# Mutating a minibinder against ribosomal protein uS7

The target is small ribosomal subunit protein uS7.

Target sequence: MPRRREVPKRDVLPDPKFGSVELTKFMNVLMIDGKKSVAERIVYGALEQIEKKTGKVAIEVFNEAIANAKPIVEVKSRRVGGANYQVPVEVRPSRRLALAMRWVRDAARKRGEKSMDLRLAGELIDASEGRGGALKKREEVHRMAEANKAFSHFRF

Starting binder sequence: SLEAKLDAGERSDDPTKRRAARSIKQNLESVAKALDDYEGDAEAEEQLARLKQALRESFRRVFGTGDGVDELLEAYRRRQ

Predicted structure:
């Protein structure tokens, strides 16, 4: 009997406006109740506000914001010798992207601007410039990993 | 005291400090359990010493000192 390899699922399609796969992934992260058109309007509206407010190329601001928010390490609970330990681990690249997008979304939602497109624009600008709630979350995660660095390699 | 520092960290207004303190406390409890389970076992002795030293380093990084961790471990073991 022939062995069947699992066919790789297709990656998310590029967004229709900028040709960016990562922008489409971010729209999926924002999406509520499968309403992709709402998420698209919010993201494209935020990019318009970024250009208006900064004069910079909005997709470049977005890419830099996400790159700055990506974590390198995080703490995971690991069971060793009948006990659970808080252990730093290196974050896989695909998870780095997912965490960065989630943290930007969550930080944007907490902002005080009147609408989500304005909140997202402000968060993306701040993150691209090395500040904001997503980068604060990244710093928190890294500090927790550093606090437990000595547990990285123990076995029991 | 190191226990007071840990308690204050868990109540800190700084969410980074609170999470670090809770993470250190989890590891303190786990090392205390490992001591209860394996103390006196010659094959485990080096690993137990490494666990104690890792805990001291975590307290040092977050609270500025690892002095008193052995006493804190003994106190936790007696409470459990």
């Amino acid at each position: 009997m022939p062995r069947r390899r699992e066919v790789p699922k297709r990656d998310v399609l590029p967004d229709p406006k900028f040709g960016s796969v990562e922008l489409t992934k971010f729209m999926n992260v924002l999406m509520i109740d499968g309403k992709k058109s709402v998420a698209e309007r919010i993201v494209y509206g935020a990019l318009e506000q970024i250009e208006k407010k900064t004069g910079k190329v909005a997709i470049e601001v977005f890419n830099e914001a996400i790159a700055n928010a990506k974590p390198i390490v995080e703490v995971k609970s690991r069971r060793v010798g009948g006990a659970n330990y808080q252990v730093p681990v290196e974050v896989r690249p695909s998870r780095r992207l997912a965490l960065a997008m989630r943290w930007v979304r969550d930080a944007a939602r907490k902002r005080g601007e009147k609408s989500m497109d304005l909140r997202l624009a402000g968060e993306l600008i701040d993150a691209s410039e090395g500040r904001g709630g997503a980068l604060k979350k990244r710093e928190e995660v890294h500090r927790m990993a550093e606090a437990n660095k000595a547990f990285s390699h123990f076995r029991f | 005291s190191l226990e007071a520092k840990l308690d204050a960290g868990e109540r800190s207004d700084d969410p980074t400090k609170r999470r670090a303190a809770r993470s250190i406390k989890q590891n303190l409890e786990s090392v205390a359990k490992a001591l209860d389970d394996y103390e006196g076992d010659a094959e485990a002795e080096e690993q137990l010493a490494r666990l104690k030293q890792a805990l001291r380093e975590s307290f040092r990084r977050v609270f500025g000192t690892g002095d008193g961790v052995d006493e804190l471990l003994e106190a936790y073991r007696r409470r459990q």

Every structure and binding outcome here comes from computation rather than from experiment.

## Helices 2 and 3 along the target's strand and C-terminal region

Candidate 1 makes the binder mutations Q26→Y/N27→H in helix 2. Q26 rests against target Q86, while N27 hydrogen-bonds to the target's Q86 backbone and N148 and touches its F151. With this pair, predicted affinity will probably stay about level, so the starting sequence remains the working design. The binder shifts: Y26 reaches target N84, and H27 keeps the backbone bond but loses the one to N148. Gains and losses may cancel.

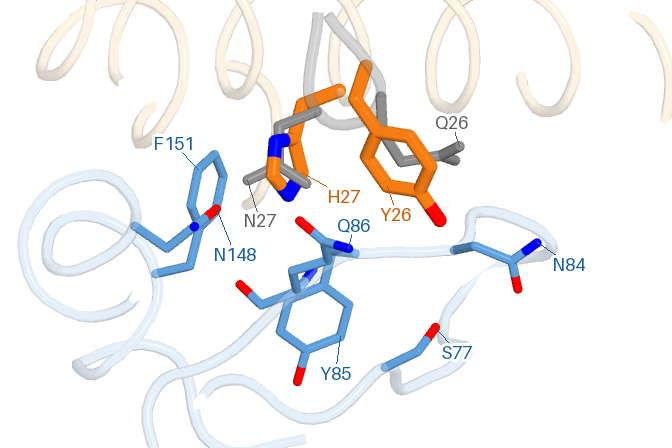
Q26→Y/N27→H near target N84, Y85, Q86, N148 and F151, with old side chains gray, new ones orange and target residues blue. Only one of the repeated predictions is pictured each time, with dashes for its possible hydrogen bonds; the text counts only contacts that most of the models share.

Candidate 2 is R19→S/N27→D/L51→I. Besides N27, it replaces R19, which forms a salt bridge with target E140, and L51, which lies against target F151, F154 and F156. In silico, the trio should lower affinity. No reliable binding geometry emerges. Losing the salt bridge or the hydrogen-bond donor of N27 could be responsible, but the effects cannot be separated.

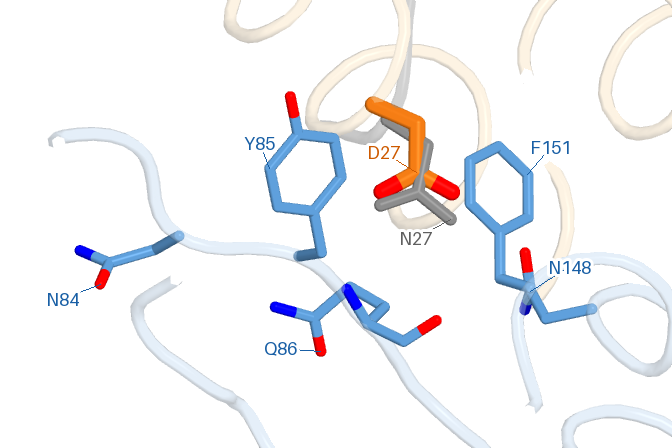
N27→D, laid onto the earlier design's pose, near target Y85, Q86, N148 and F151.

Candidate 3 is S30→D/L55→H. S30 hydrogen-bonds with target N84 and Y85, and L55 contacts target F151. I'd call this a loser for predicted binding. The model cannot place the binder with confidence. A charge beside the target's strand backbone or a polar ring beside its phenylalanine might each be costly to bury.

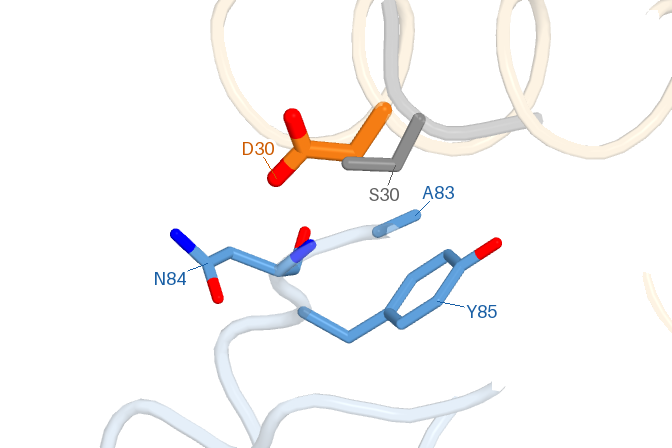
S30→D beside target A83, N84 and Y85.

Candidate 4 is Q47→E/A54→V, in helix 3. Q47 hydrogen-bonds to the target's R155 backbone and touches its F156, while A54 sits against target A150 and F151. With these mutations, affinity is expected to decrease. The pose is uncertain, though glutamate's side chain cannot donate a hydrogen bond and valine may crowd the target helix.

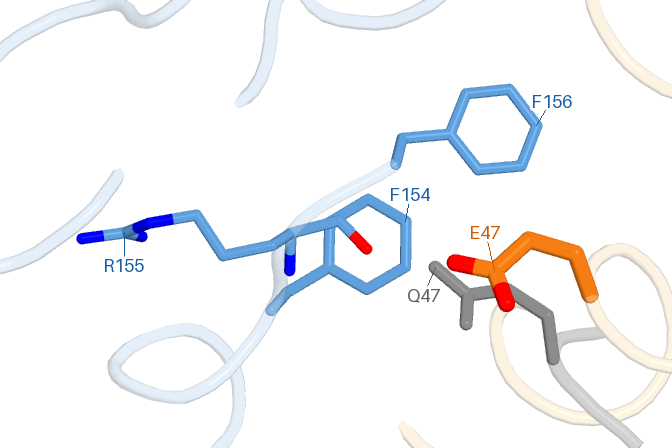
Q47→E beside target F154, R155 and F156.

## The target helix from R143 to F151

Candidate 5 is I24→V/R61→K. I24 only grazes target N148, and R61 forms a salt bridge with target E146. In silico, the pair should raise affinity, and it becomes the working design. V24 meets target A147, and K61 keeps the salt bridge despite the like charge of target K149 nearby. Binder A20, L28 and V31 gain contacts with target M144, F151 and F154, respectively, while some others lapse. The smaller valine may let helix 2 settle closer, although neither mutation is tested alone here.

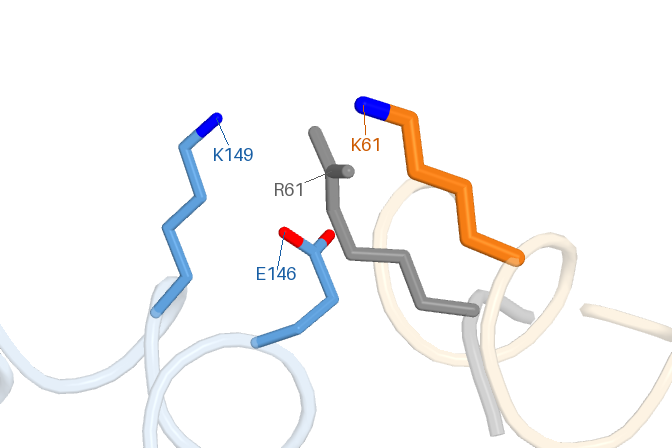
R61→K near target E146 and K149, with the old binder laid onto the new pose.

Candidate 6 is N27→H alone. N27 links the target's Q86 backbone and N148 through hydrogen bonds, nestling against its Y85 and F151. I'd call this a heavy loser for predicted binding. No dependable pose results, and the ring probably cannot reproduce the amide's bridge between strand and helix. Its tolerance in candidate 1 may have depended on Y26, the shifted pose or the original residues at binder positions 24 and 61.

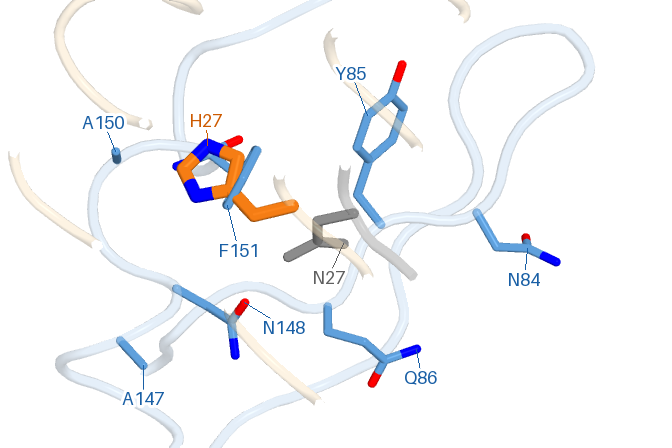
N27→H, laid onto the earlier design's pose, near target Y85, Q86, N148 and F151.

Candidate 7 is A20→I, where the alanine's methyl group touches target M144. With isoleucine there, computed affinity will probably increase greatly, and the mutation joins the working design. I20 contacts both R143 and M144 of the target. The larger hydrophobic side chain likely fills space between the methionine and the arginine's aliphatic stem.

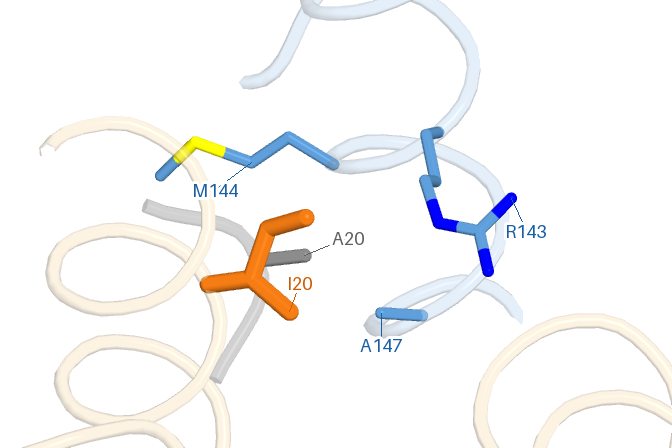
A20→I beside target R143, M144 and A147.

Candidate 8 is I20→L/E43→R/S58→T. I20 lies against target R143 and M144, E43 brushes target F156, and S58 skims target E146, A147 and A150. In silico, this set should lower affinity. L20 and T58 both meet target A147, and R43 finds no stable partner. Binder K61 and V62 lose their packing against target E146 and R143, so added bulk near A147 may nudge helix 3 away.

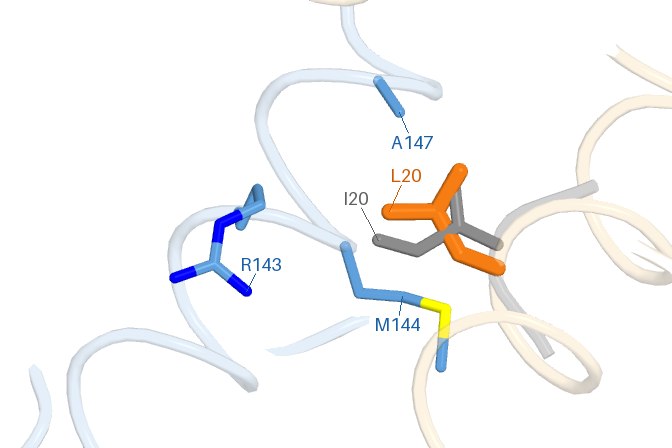
I20→L beside target R143, M144 and A147.

Candidate 9 is V24→L/L55→F/K61→L. V24 touches target A147, L55 touches target A150 and F151, and K61 pairs with target E146. I'd expect this to be a loser for binding by a wide margin. The salt bridge disappears and L24 makes only glancing contact. F55 still meets target F151, but binder L28 and V31 no longer do. Both the lost charge and the crowding could contribute.

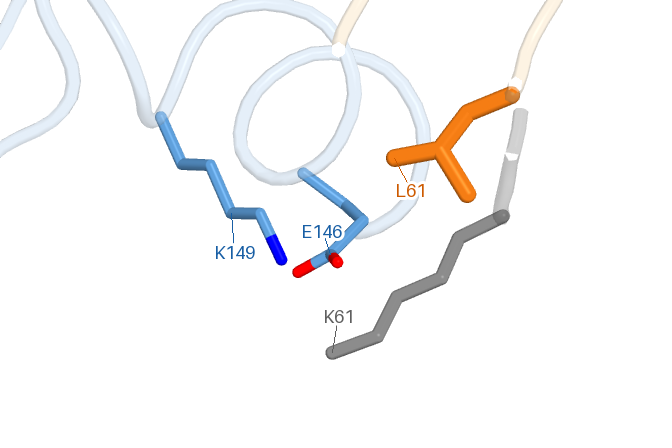
K61→L beside target E146 and K149.

## The binder's periphery and the patch around target A150

Candidate 10 is P15→E, at a position early in helix 2 with no lasting target contact. With this mutation, predicted affinity will probably stay put, and the working design keeps proline. E15 also makes no lasting contact, which likely explains the indifference.

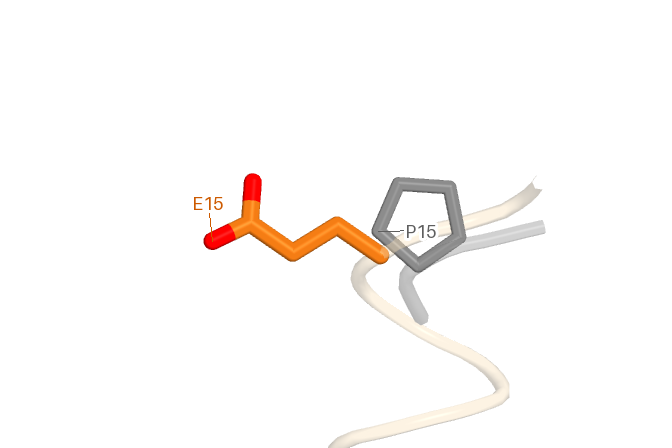
P15→E, with no target residue close enough to be drawn.

Candidate 11 is L51→V/S58→D/K61→R. L51 fits against target A150, F151 and F154, S58 skims the target helix, and K61 pairs with target E146. In silico, the combination should lower affinity sharply. The complex is too uncertain to read contacts from. Valine may underfill the aromatic patch, and aspartate may be repelled by E146.

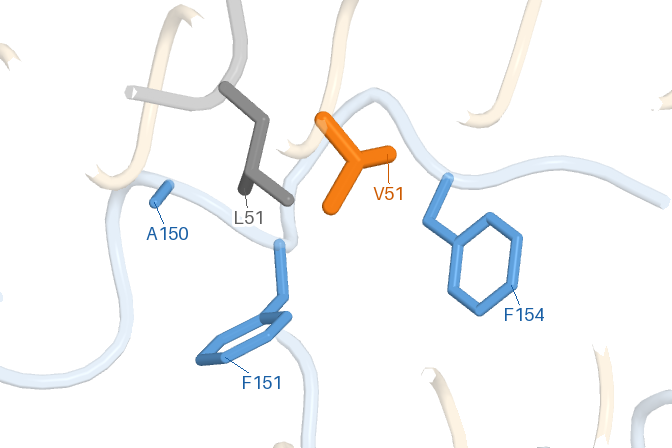
L51→V beside target A150, F151 and F154.

Candidate 12 is L28→A/L51→V/S58→T. Both leucines contact target F151, and S58 lies at the edge of target A147. I'd call this a major loser for modelled binding. Again there is no trustworthy pose. Shortening both leucines plausibly strips hydrophobic cover from F151, although T58, also present in candidate 8, may share the blame.

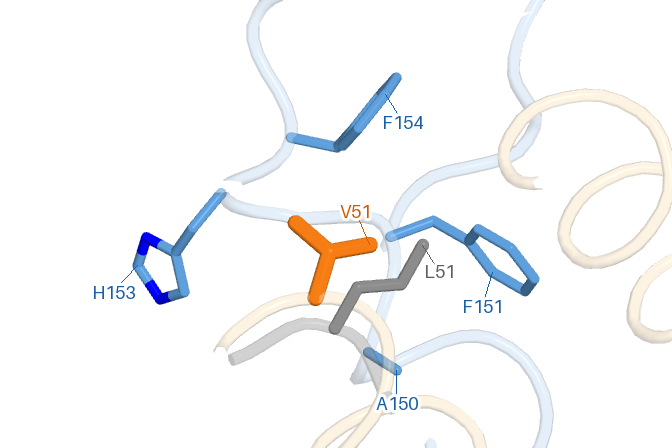
L51→V, laid onto the earlier design's pose, near target A150, F151, H153 and F154.

Candidate 13 is K5→L/L35→V/A54→Q. K5, in helix 1, has no persistent target contact, L35 touches target F154, and A54 touches target A150. With these mutations, affinity is predicted to increase, and all three enter the working design. Q54 still meets A150, while neither L5 nor V35 engages the target. Binder Q26 and E43 regain contact with target Q86 and F156. The mutated residues' own contacts do not explain the gain.

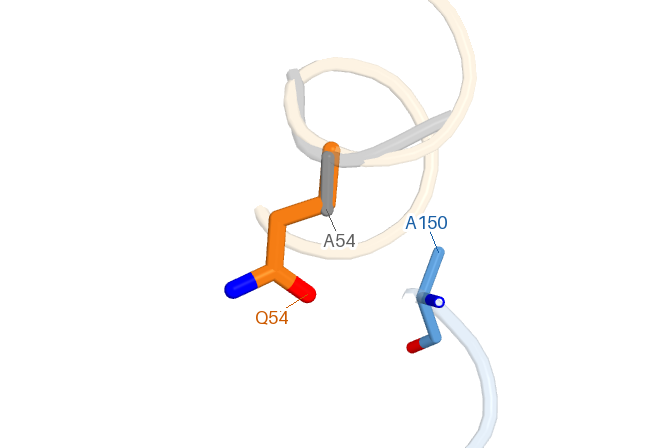
A54→Q beside target A150.

## Target E146, the strand and the aromatic rings

Candidate 14 is K61→R. The lysine forms a salt bridge with target E146, close to target K149. In silico, the swap should not appreciably alter affinity, and lysine stays. R61 preserves the bridge, and the backbone of binder V62 gains a hydrogen bond to target R143. Either positive residue seems to serve, which hints that I24→V mattered more in candidate 5.

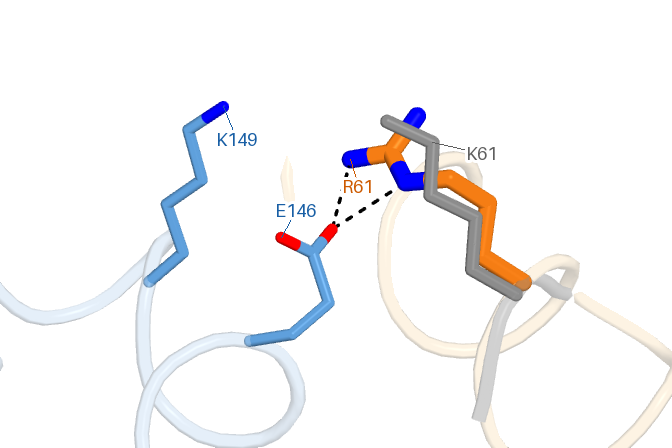
K61→R beside target E146 and K149.

Candidate 15 is S30→V/K61→R. S30 hydrogen-bonds to the target's N84 backbone and touches its Y85, while K61 pairs with target E146. I'd call this a predicted loser for binding. R61 holds the salt bridge and V30 still touches Y85, but the bond to N84 is gone. Since K61→R alone is neutral, the missing serine hydroxyl is the likely cause.

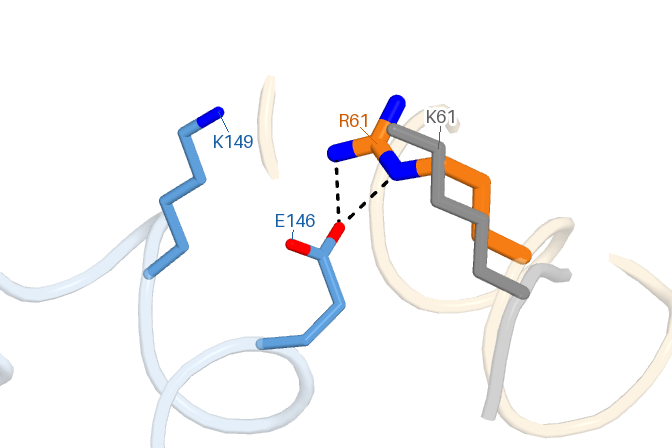
K61→R near target E146 and K149.

Candidate 16 is S30→V/Q54→A. S30 bonds to the backbone of target N84, and Q54 leans on target A150. With this pair, computed affinity will probably decrease. V30 again lacks the hydrogen bond, while A54 keeps the A150 contact. The contacts regained in candidate 13 vanish, as does that of binder V62 with target R143. Q54 may support them indirectly, but S30→V could account for the drop by itself.

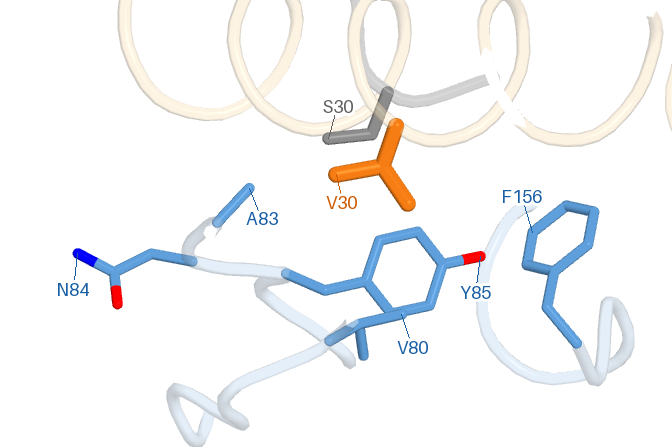
S30→V near target A83, N84, Y85 and F156.

Candidate 17 is V31→N. The valine sits against the rings of target F151 and F154. In silico, this mutation should lower affinity. N31 retains only F151, and binder Y38 and E43 lose touch with target F156. A polar amide probably suits this aromatic surface less well than valine's methyl groups do.

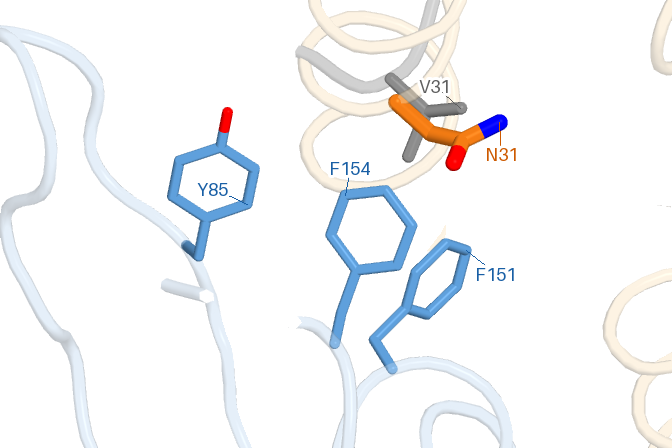
V31→N beside target Y85, F151 and F154.

## The whole interface

The best design overall is candidate 13, which carries K5→L/A20→I/I24→V/L35→V/A54→Q/R61→K. It is predicted to bind far better than the starting design, with a confidently modelled interface.

Final binder sequence: SLEALLDAGERSDDPTKRRIARSVKQNLESVAKAVDDYEGDAEAEEQLARLKQQLRESFRKVFGTGDGVDELLEAYRRRQ

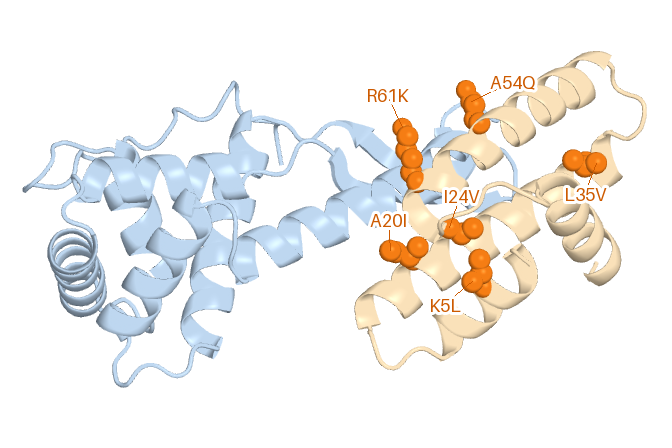
The final complex, with the target pale blue, the binder pale orange and side chains that differ from the start as orange spheres.

The predictions favor closely fitted aliphatic side chains along the target's C-terminal helix and tail. Isoleucine at binder position 20, against target R143 and M144, is the clearest single gain. Binder V24 covers target A147, and binder L28, V31, L51 and L55 surround target F151, with V31 and L51 also reaching F154.

They also favor a few well-placed polar groups. Binder N27 bridges the target's Q86 backbone and N148, binder S30 bonds to the target's N84 backbone, and lysine or arginine at binder position 61 pairs with target E146. Binder Q47 bonds to the target's R155 backbone, though it is never tested alone.

The predictions disfavor asparagine at binder position 31, histidine on its own at 27, and loss of the hydroxyl at 30. Less certainly, because the mutations come in groups, they disfavor shortening L28 or L51, enlarging positions 24, 55 or 58, removing the charge at 61, and placing acidic side chains at 27, 30, 47 or 58.